A leucine on one of the target's helices sits at the heart of this binding site, with the nanobody's CDR2 gathered around it and the target's strands running alongside. The target is a MaoC-like domain-containing protein from unclassified Candidatus Tectomicrobia, and the sequence may be just one domain of it.

Target sequence: MFQGYLAELMISLFGEEWLQGGRMELKFIQIVRMNETLVSKSRVGSKEQEEAGTRFGVDLWCENQHGEKVVVGTGTGWIR

Starting nanobody (VHH): EVQLVESGGGLVQAGGSLRLSCVASGIDLDGLPLAWYRQPPGNERDWVATIFDDLTNYADSVKGRFTVSRDNAKNTLYLQMNSLEPEDTATYYCWDILNDIWGQGTLVTVSS

The predicted pose of the binder on its target:
């Protein structure tokens, strides 16, 4: 399931401490059919400087073969 | 169909350098988080580096020696490996993290 792969991405980028203070939210917005081909995509959506470090917002989504989004999500992480 | 193909491995003496390539087909690398992993002989796969847009992170064992980068025009992920040590001997894999697609690997052997 790609939720586990998203967590692995966040840990590899932000360290294991992401598990304690990071956030990840997903929304399934269409039914995925058995014969659909899905591609997961993502981007850094925001970057905010703070005194203790930089906070990053990440956008992700899955598209079917027609370019339709079937899952959308966000994640948050820190680099000090 | 999405495929990742690694190349650039080989035999090198300790202290040497290699650049690995991972060429993608069937998907545009721009906007994809990608990682390098390595599997030493007889051991499990170990994380080496991750790249996502401008963000990069490295395993402690390779920081300062390895650099991950990408060339979106060539749809290629690179791993520049400098100051190689015998402990870097492994099969190196690239991974499309969110789509769970691995390459077949390229062997790097570092002799002392």
């Amino acid at each position: 399931m790609f939720q586990g792969y998203l967590a692995e991405l966040m840990i590899s980028l932000f360290g294991e401490e992401w598990l304690q203070g990071g956030r990840m939210e997903l929304k399934f917005i269409q039914i995925v059919r058995m014969n659909e081909t899905l591609v997961s995509k993502s981007r850094v959506g925001s970057k905010e400087q703070e005194e203790a470090g930089t906070r990053f917002g990440v956008d992700l989504w899955c598209e079917n073969q027609h370019g339709e989004k079937v899952v959308v999500g966000t994640g948050t992480g820190w680099i000090r | 169909e999405v495929q990742l193909v690694e190349s650039g491995g080989g035999l090198v003496q300790a202290g040497g350098s290699l650049r690995l390539s991972c060429v993608a087909s069937g998907i545009d690398l721009d906007g994809l988080p990608l990682a390098w992993y390595r599997q030493p002989p007889g051991n499990e796969r170990d994380w080496v580096a991750t790249i996502f847009d401008d963000l990069t992170n490295y395993a402690d064992s390779v920081k300062g020696r390895f650099t991950v980068s990408r060339d979106n025009a060539k749809n290629t992920l690179y791993l520049q490996m400098n100051s190689l040590e015998p402990e870097d001997t492994a099969t190196y894999y690239c991974w499309d993290i969110l789509n769970d697609i691995w390459g077949q690997g390229t062997l790097v052997t570092v002799s002392s």

Residues are numbered sequentially along each chain, not by an antibody scheme. All structures and effects on binding here are computed, and none is measured at the bench. Each step edits the binder's running best, which at first is the starting design.

What happens with L to W at position 55, in the binder's CDR2?

Prediction: The variant scores below the running best and is set aside. L55 nestles among the target's L13, F14, V44 and F56, a wholly hydrophobic patch. Tryptophan may be too bulky for that space, but the variant cannot be placed reliably, so its contacts are unknown.

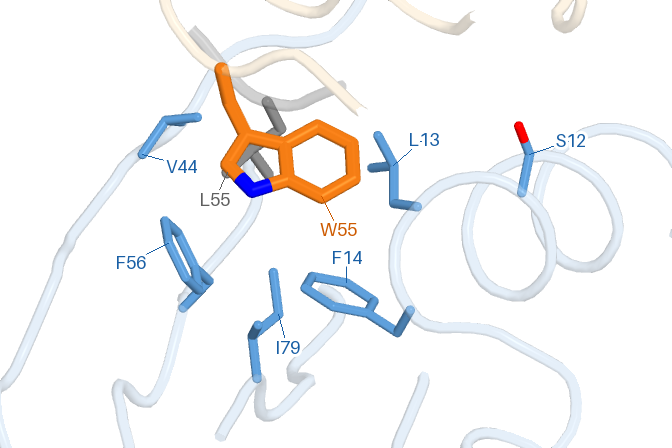
L to W at position 55, with the old side chain in gray, the new one in orange and target residues including L13, F14, V44 and F56 in blue. Throughout, dashed lines are the polar contacts of just the one model drawn; the text counts only contacts that most of the models share.

How does L to I at position 98, in CDR3, fare?

Prediction: It comes out behind, and leucine stays. L98 rests against the target's L6 and S40, bridging helix and strand. Isoleucine is the same size but branches closer to the backbone, which could spoil the fit. With no trustworthy model of the variant, that remains a guess.

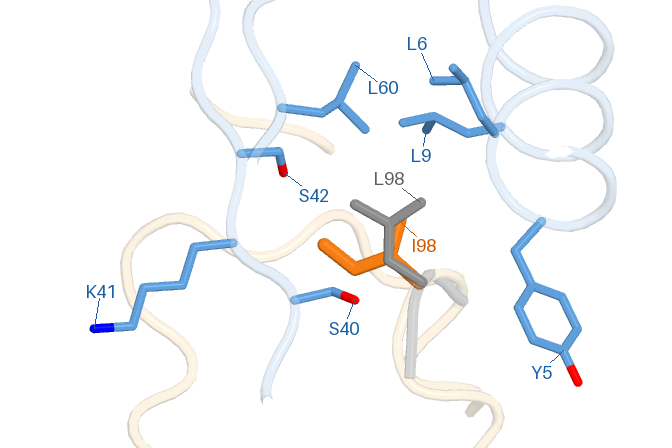
L to I at position 98, beside target residues Y5, L6, L9 and S40.

What about D to G at position 53, in CDR2?

Prediction: The two designs score about level, and D53 is retained. The aspartate lies against the target's V44 and hydrogen-bonds to its backbone. Removing the side chain at no clear cost suggests that it contributes little, although the glycine variant's position on the target is uncertain.

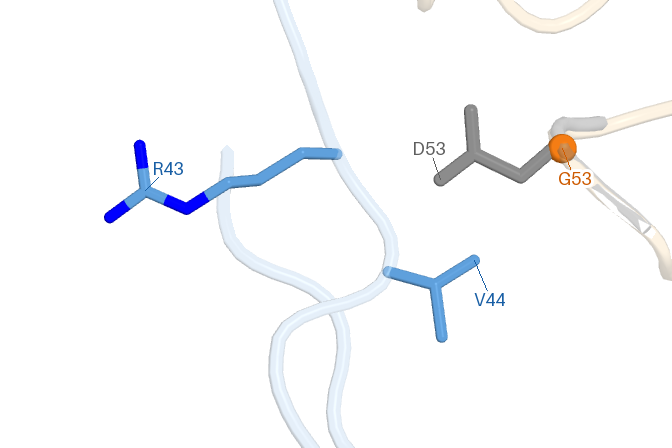
D to G at position 53, with target residues R43 and V44.

Next door in CDR2, what does F to L at position 52 do?

Prediction: This design scores far above the start and becomes the running best. L52 touches the same target residues as F52 did: L13, S42, R43, V44 and V58. Elsewhere, the binder's W95 gains contact with target E8, and its L98 with target Y5. Perhaps the smaller, more flexible leucine fits between helix and strands better than a flat ring, letting CDR3 settle closer.

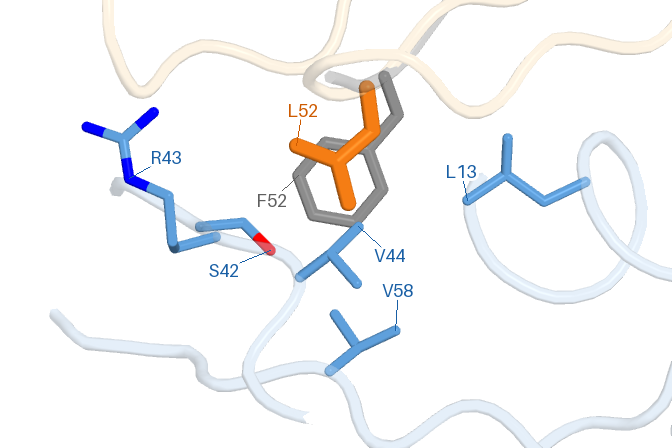
F to L at position 52, among target residues L13, S42, R43, V44 and V58.

What follows from N to D at position 99, in CDR3?

Prediction: The edit is computed to be unfavorable and is dropped. N99 touches the target's S40 and hydrogen-bonds to its backbone. Aspartate keeps both interactions, adds another hydrogen bond to S40 and reaches V39. Binder Y37 also bonds to target E8, while binder L52 loses target R43. These contacts do not explain the result; one possibility is the cost of partly burying a charge.

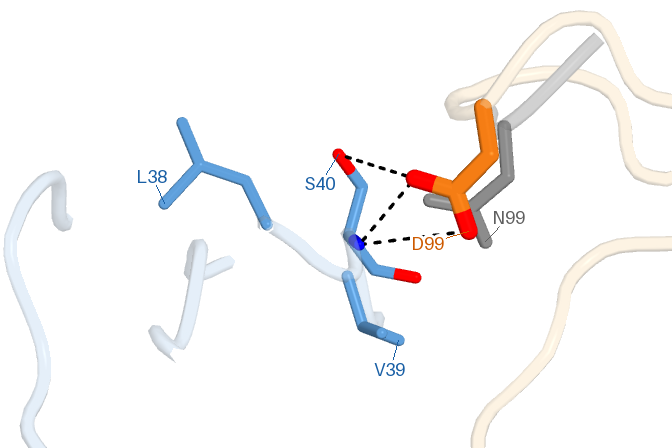
N to D at position 99, near target residues L38, V39 and S40.

Where does D to E at position 100, also in CDR3, leave the design?

Prediction: It comes out roughly even, so the running best is unchanged. Either acid lies against the target's Y5 and hydrogen-bonds to it, suggesting that both lengths serve. Nearby, binder L98 picks up target L60, while binder L52 loses target V58 and binder W95 loses target Y5 and E8.

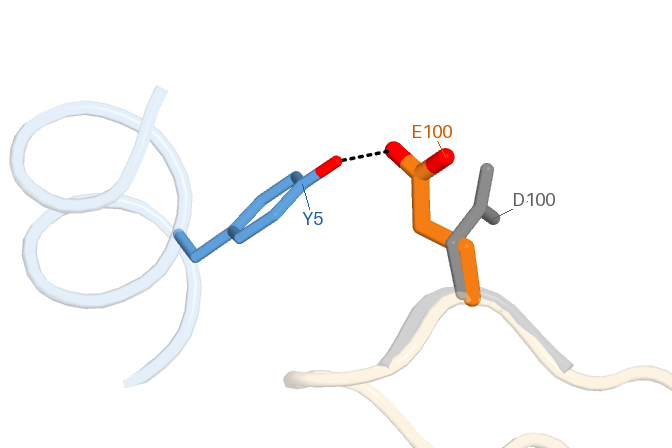
D to E at position 100, with target residue Y5.

Back at CDR3's asparagine, how does N to F at position 99 compare?

Prediction: It scores far below the running best. Phenylalanine touches the target's V39 but gives up S40, including the hydrogen bond to its backbone. The binder's W47, L52 and W95 also lose touch with target S12, V58 and Y5, respectively. Taken with the aspartate result, this suggests a place for a small, neutral, polar residue, and N99 stays.

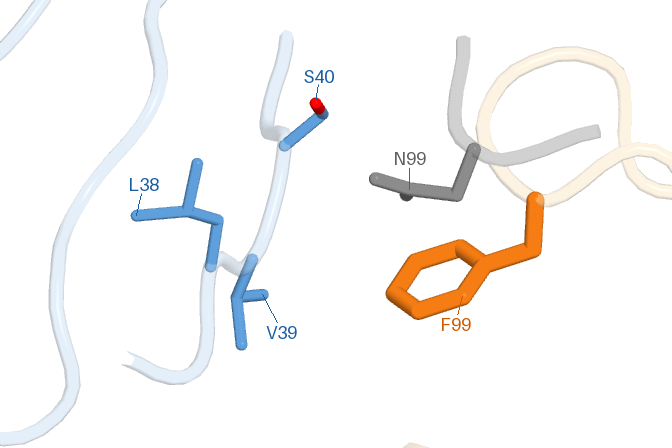
N to F at position 99, alongside target residues L38, V39 and S40.

What should we expect from N to Y at position 57, in CDR2?

Prediction: The variant comes out far behind and is discarded. N57 hydrogen-bonds to the backbone of the target's S12 and leans on L13. A long aromatic side chain probably cannot reproduce the short amide's reach to that backbone, though no dependable pose is available to check.

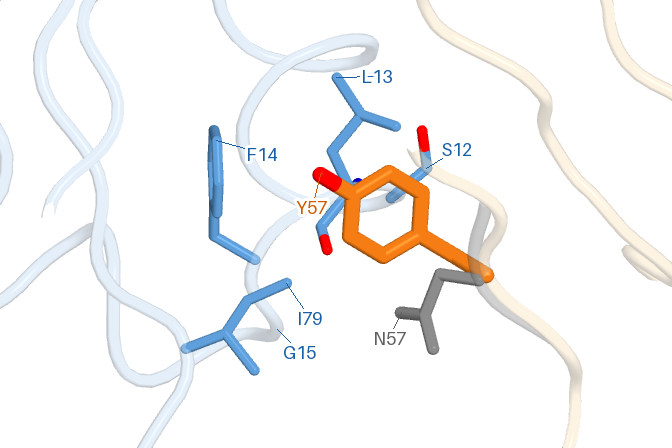
N to Y at position 57, laid onto the earlier design's pose, with target residues S12, L13, F14 and G15.

Turning to CDR1, what comes of G to W at position 31?

Prediction: The edit is computed to be favorable, and W31 joins L52 in the running best. Glycine offers only a backbone-to-backbone hydrogen bond with the target's S42. Tryptophan keeps it and lays its ring against target K41, R43 and W61. Long basic side chains and another indole are good partners for an aromatic face, and this packing seems to outweigh the lost salt bridges from binder D30 and D53 to target R43.

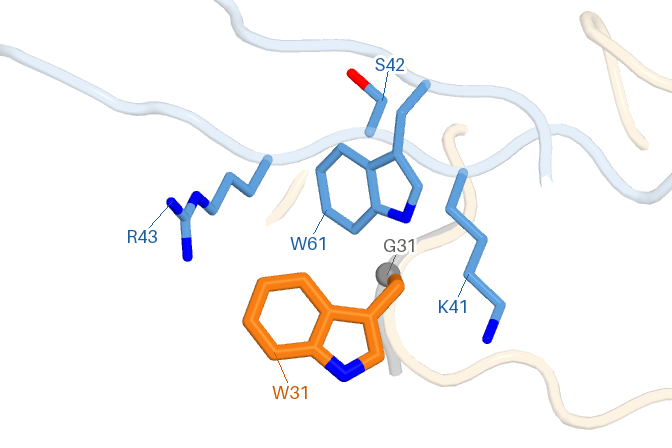
G to W at position 31, with target residues K41, S42, R43 and W61.

How does the design respond to L to Y at position 98, in CDR3?

Prediction: It scores far below the running best, which keeps L98. Leucine now contacts the target's Y5, L9 and S40. Tyrosine adds L6, K41, S42 and L60, with a hydrogen bond to S42. However, the binder's P33, W95 and I97 lose target S42, Y5 and L9, respectively. The ring may wedge in at its neighbors' expense; as with isoleucine, leucine's shape appears hard to replace.

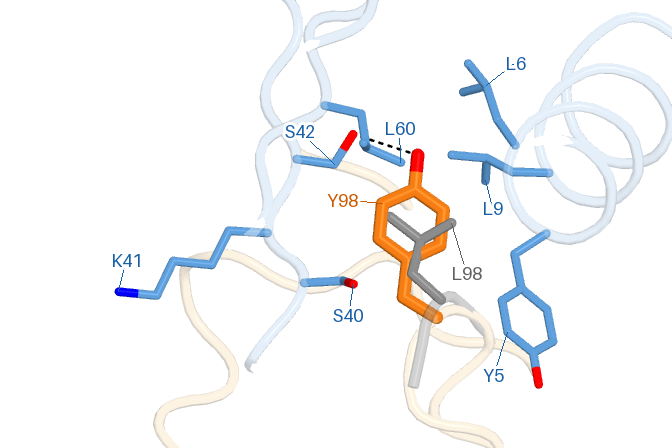
L to Y at position 98, amid target residues Y5, L6, L9, S40, K41, S42 and L60.

With W31 in place, what does L to F at position 52 bring?

Prediction: This reversal comes out far behind and is not kept. Both CDR2 side chains again meet the target's L13, S42, R43, V44 and V58. The losses lie elsewhere: binder P33 leaves target S42, binder D53 leaves target R43, and binder N57 loses its hydrogen bond to the target's L13 backbone. Although binder L98 gains target L6, the ring seems to unsettle the surrounding interface.

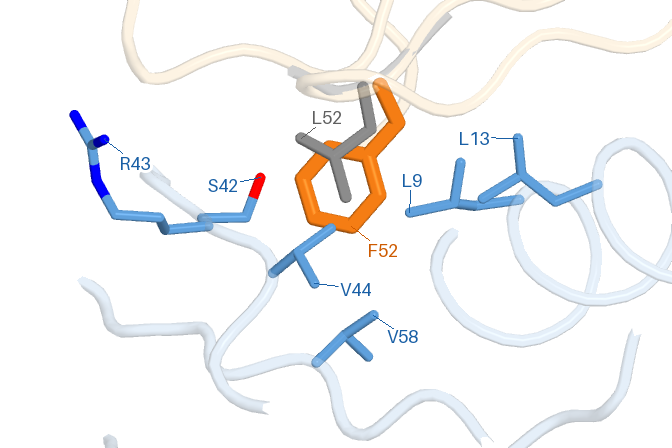
L to F at position 52, with target residues L13, S42, R43, V44 and V58.

What is the effect of P to L at position 33, in CDR1?

Prediction: It is computed to be strongly unfavorable, so proline remains. P33 sits against the target's L9 and S42. Leucine touches L9 and L13, and its backbone hydrogen-bonds to S42. Binder D54 gains a salt bridge to target K47 and binder L55 reaches target I79, but the binder's W31, L52 and L55 part from target R43, L13 and V44, respectively. Proline's compact, rigid ring may keep those side chains aligned.

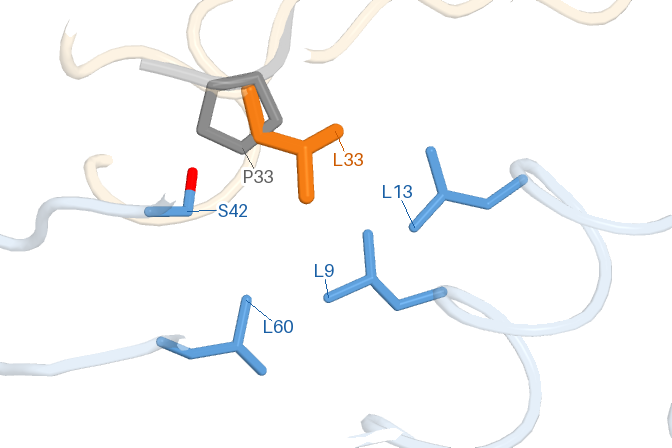
P to L at position 33, near target residues L9, L13, S42 and L60.

And L to S at position 52, in CDR2?

Prediction: Serine scores far below leucine and is not adopted. The variant has no reliable pose, but a small polar group would presumably leave unfilled the space that L52 occupies among the target's L13, V44 and V58. Together with phenylalanine, it points to a need for a medium-sized aliphatic side chain.

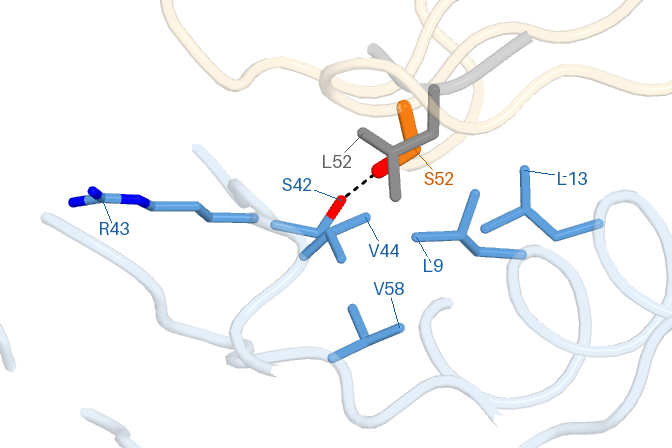
L to S at position 52, shown with target residues L13, S42, V44 and V58.

How does L to G at position 32, in CDR1, turn out?

Prediction: It comes out behind, and L32 is kept. Leucine only grazes the target's S40 and S42, and glycine just brushes S42. Binder D30 and D53 gain polar contacts with target R43, but binder P33 loses target S42, and binder L98 trades its packing against target S40 for a backbone hydrogen bond. L32 may matter mainly by supporting the loops' shape.

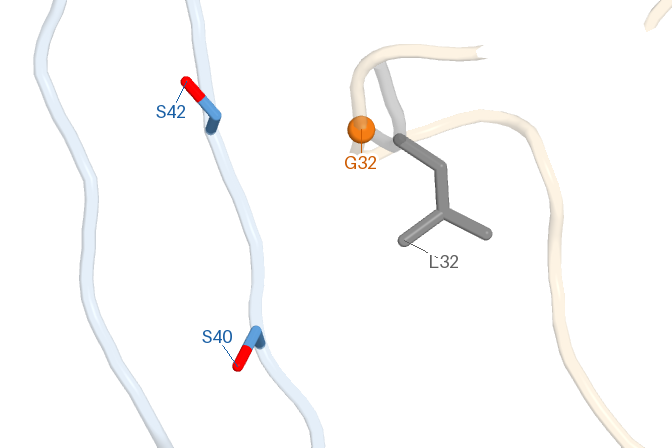
L to G at position 32, beside target residues S40 and S42.

What happens with T to Q at position 50, in CDR2?

Prediction: The edit is computed to be highly unfavorable and is dropped. T50 hydrogen-bonds to the target's S12 while fitting against both S12 and L13. Glutamine can form hydrogen bonds too, but may be too long for so close an approach to the helix. Its own contacts cannot be modelled with confidence.

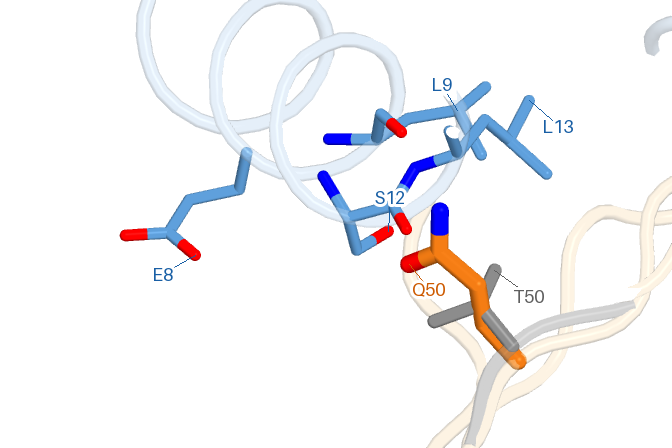
T to Q at position 50, overlaid on the earlier design's pose, with target residues E8, L9, S12 and L13.

How about the shorter amide, T to N at position 50?

Prediction: It also scores far below the running best, so T50 stays. Again the variant's placement is unresolved, but length alone now looks an incomplete explanation. Threonine pairs a hydroxyl suited to target S12 with a methyl group suited to target L13, a combination that neither amide is likely to mimic.

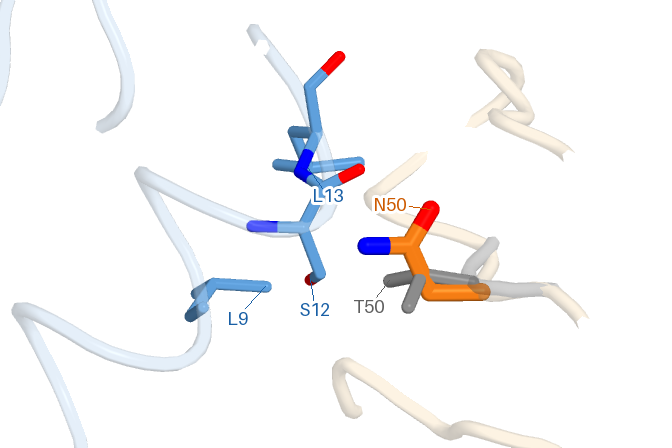
T to N at position 50, set onto the earlier design's pose, with target residues L9, S12 and L13.

What does L to T at position 55, in CDR2, give us?

Prediction: The variant comes out far behind and is set aside. Threonine is shorter and more polar than leucine, and probably cannot cover the target's L13, F14, V44 and F56. That reading rests on leucine's contacts, since the variant yields no convincing complex.

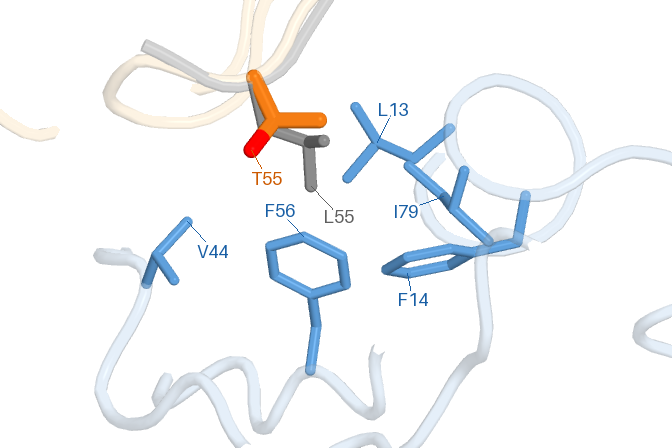
L to T at position 55, placed on the earlier design's pose, with target residues L13, F14, V44 and F56.

At the same spot, how does L to Y at position 55 fare?

Prediction: It scores below the running best, and leucine is retained. Tyrosine keeps the target's F56 but loses L13, F14 and V44. Both aromatic replacements fall behind and threonine falls far behind, which suggests that this patch needs nonpolar bulk in a shape like leucine's.

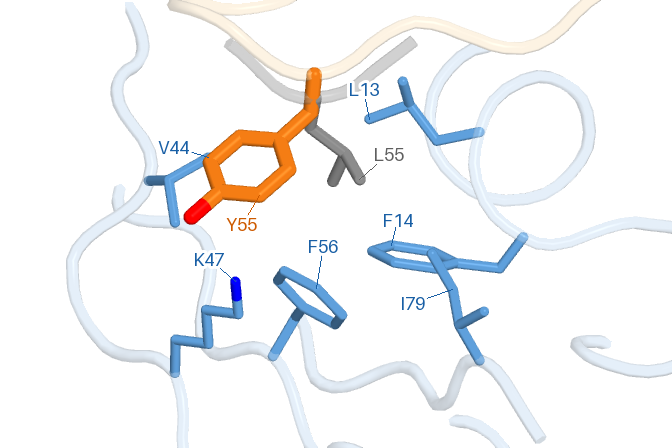
L to Y at position 55, among target residues L13, F14, V44 and F56.

The best design overall carries F to L at position 52 and G to W at position 31. It comes out far ahead of the start in the prediction, and its interface is modelled with moderate confidence.

Final sequence: EVQLVESGGGLVQAGGSLRLSCVASGIDLDWLPLAWYRQPPGNERDWVATILDDLTNYADSVKGRFTVSRDNAKNTLYLQMNSLEPEDTATYYCWDILNDIWGQGTLVTVSS

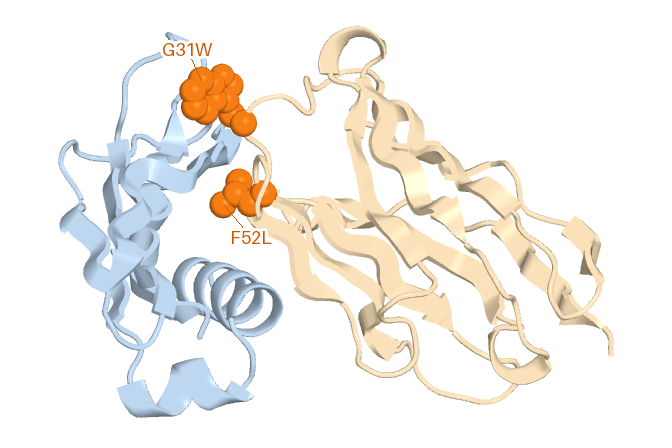
The whole final complex, with the target in pale blue, the binder in pale orange and the side chains that differ from the start as orange spheres.

So what does this target want from a binder? The predictions favor leucines fitted to its hydrophobic surfaces: binder L52 against target L13, V44 and V58, binder L55 against target L13, F14, V44 and F56, and binder L98 against target Y5, L9 and S40. In CDR1 they favor tryptophan at 31, covering target K41, R43 and W61 while keeping the backbone bond to S42, with binder L32 and P33 apparently supplying support.

Around this core, they favor small, neutral, polar binder residues: T50 bonding to target S12, N57 to the backbone of target S12 and L13, and N99 to the backbone of target S40. Binder positions 53 and 100 look more tolerant, on the evidence of one edit each.

The predictions argue against aromatic rings at binder positions 52, 55, 57, 98 and 99, small polar groups at 52 and 55, and amides at 50. They also disfavor glycine at 32, leucine at 33, isoleucine at 98 and aspartate at 99. Extra contacts at the edited residue do not by themselves mean better predicted binding, so check what its neighbors lose.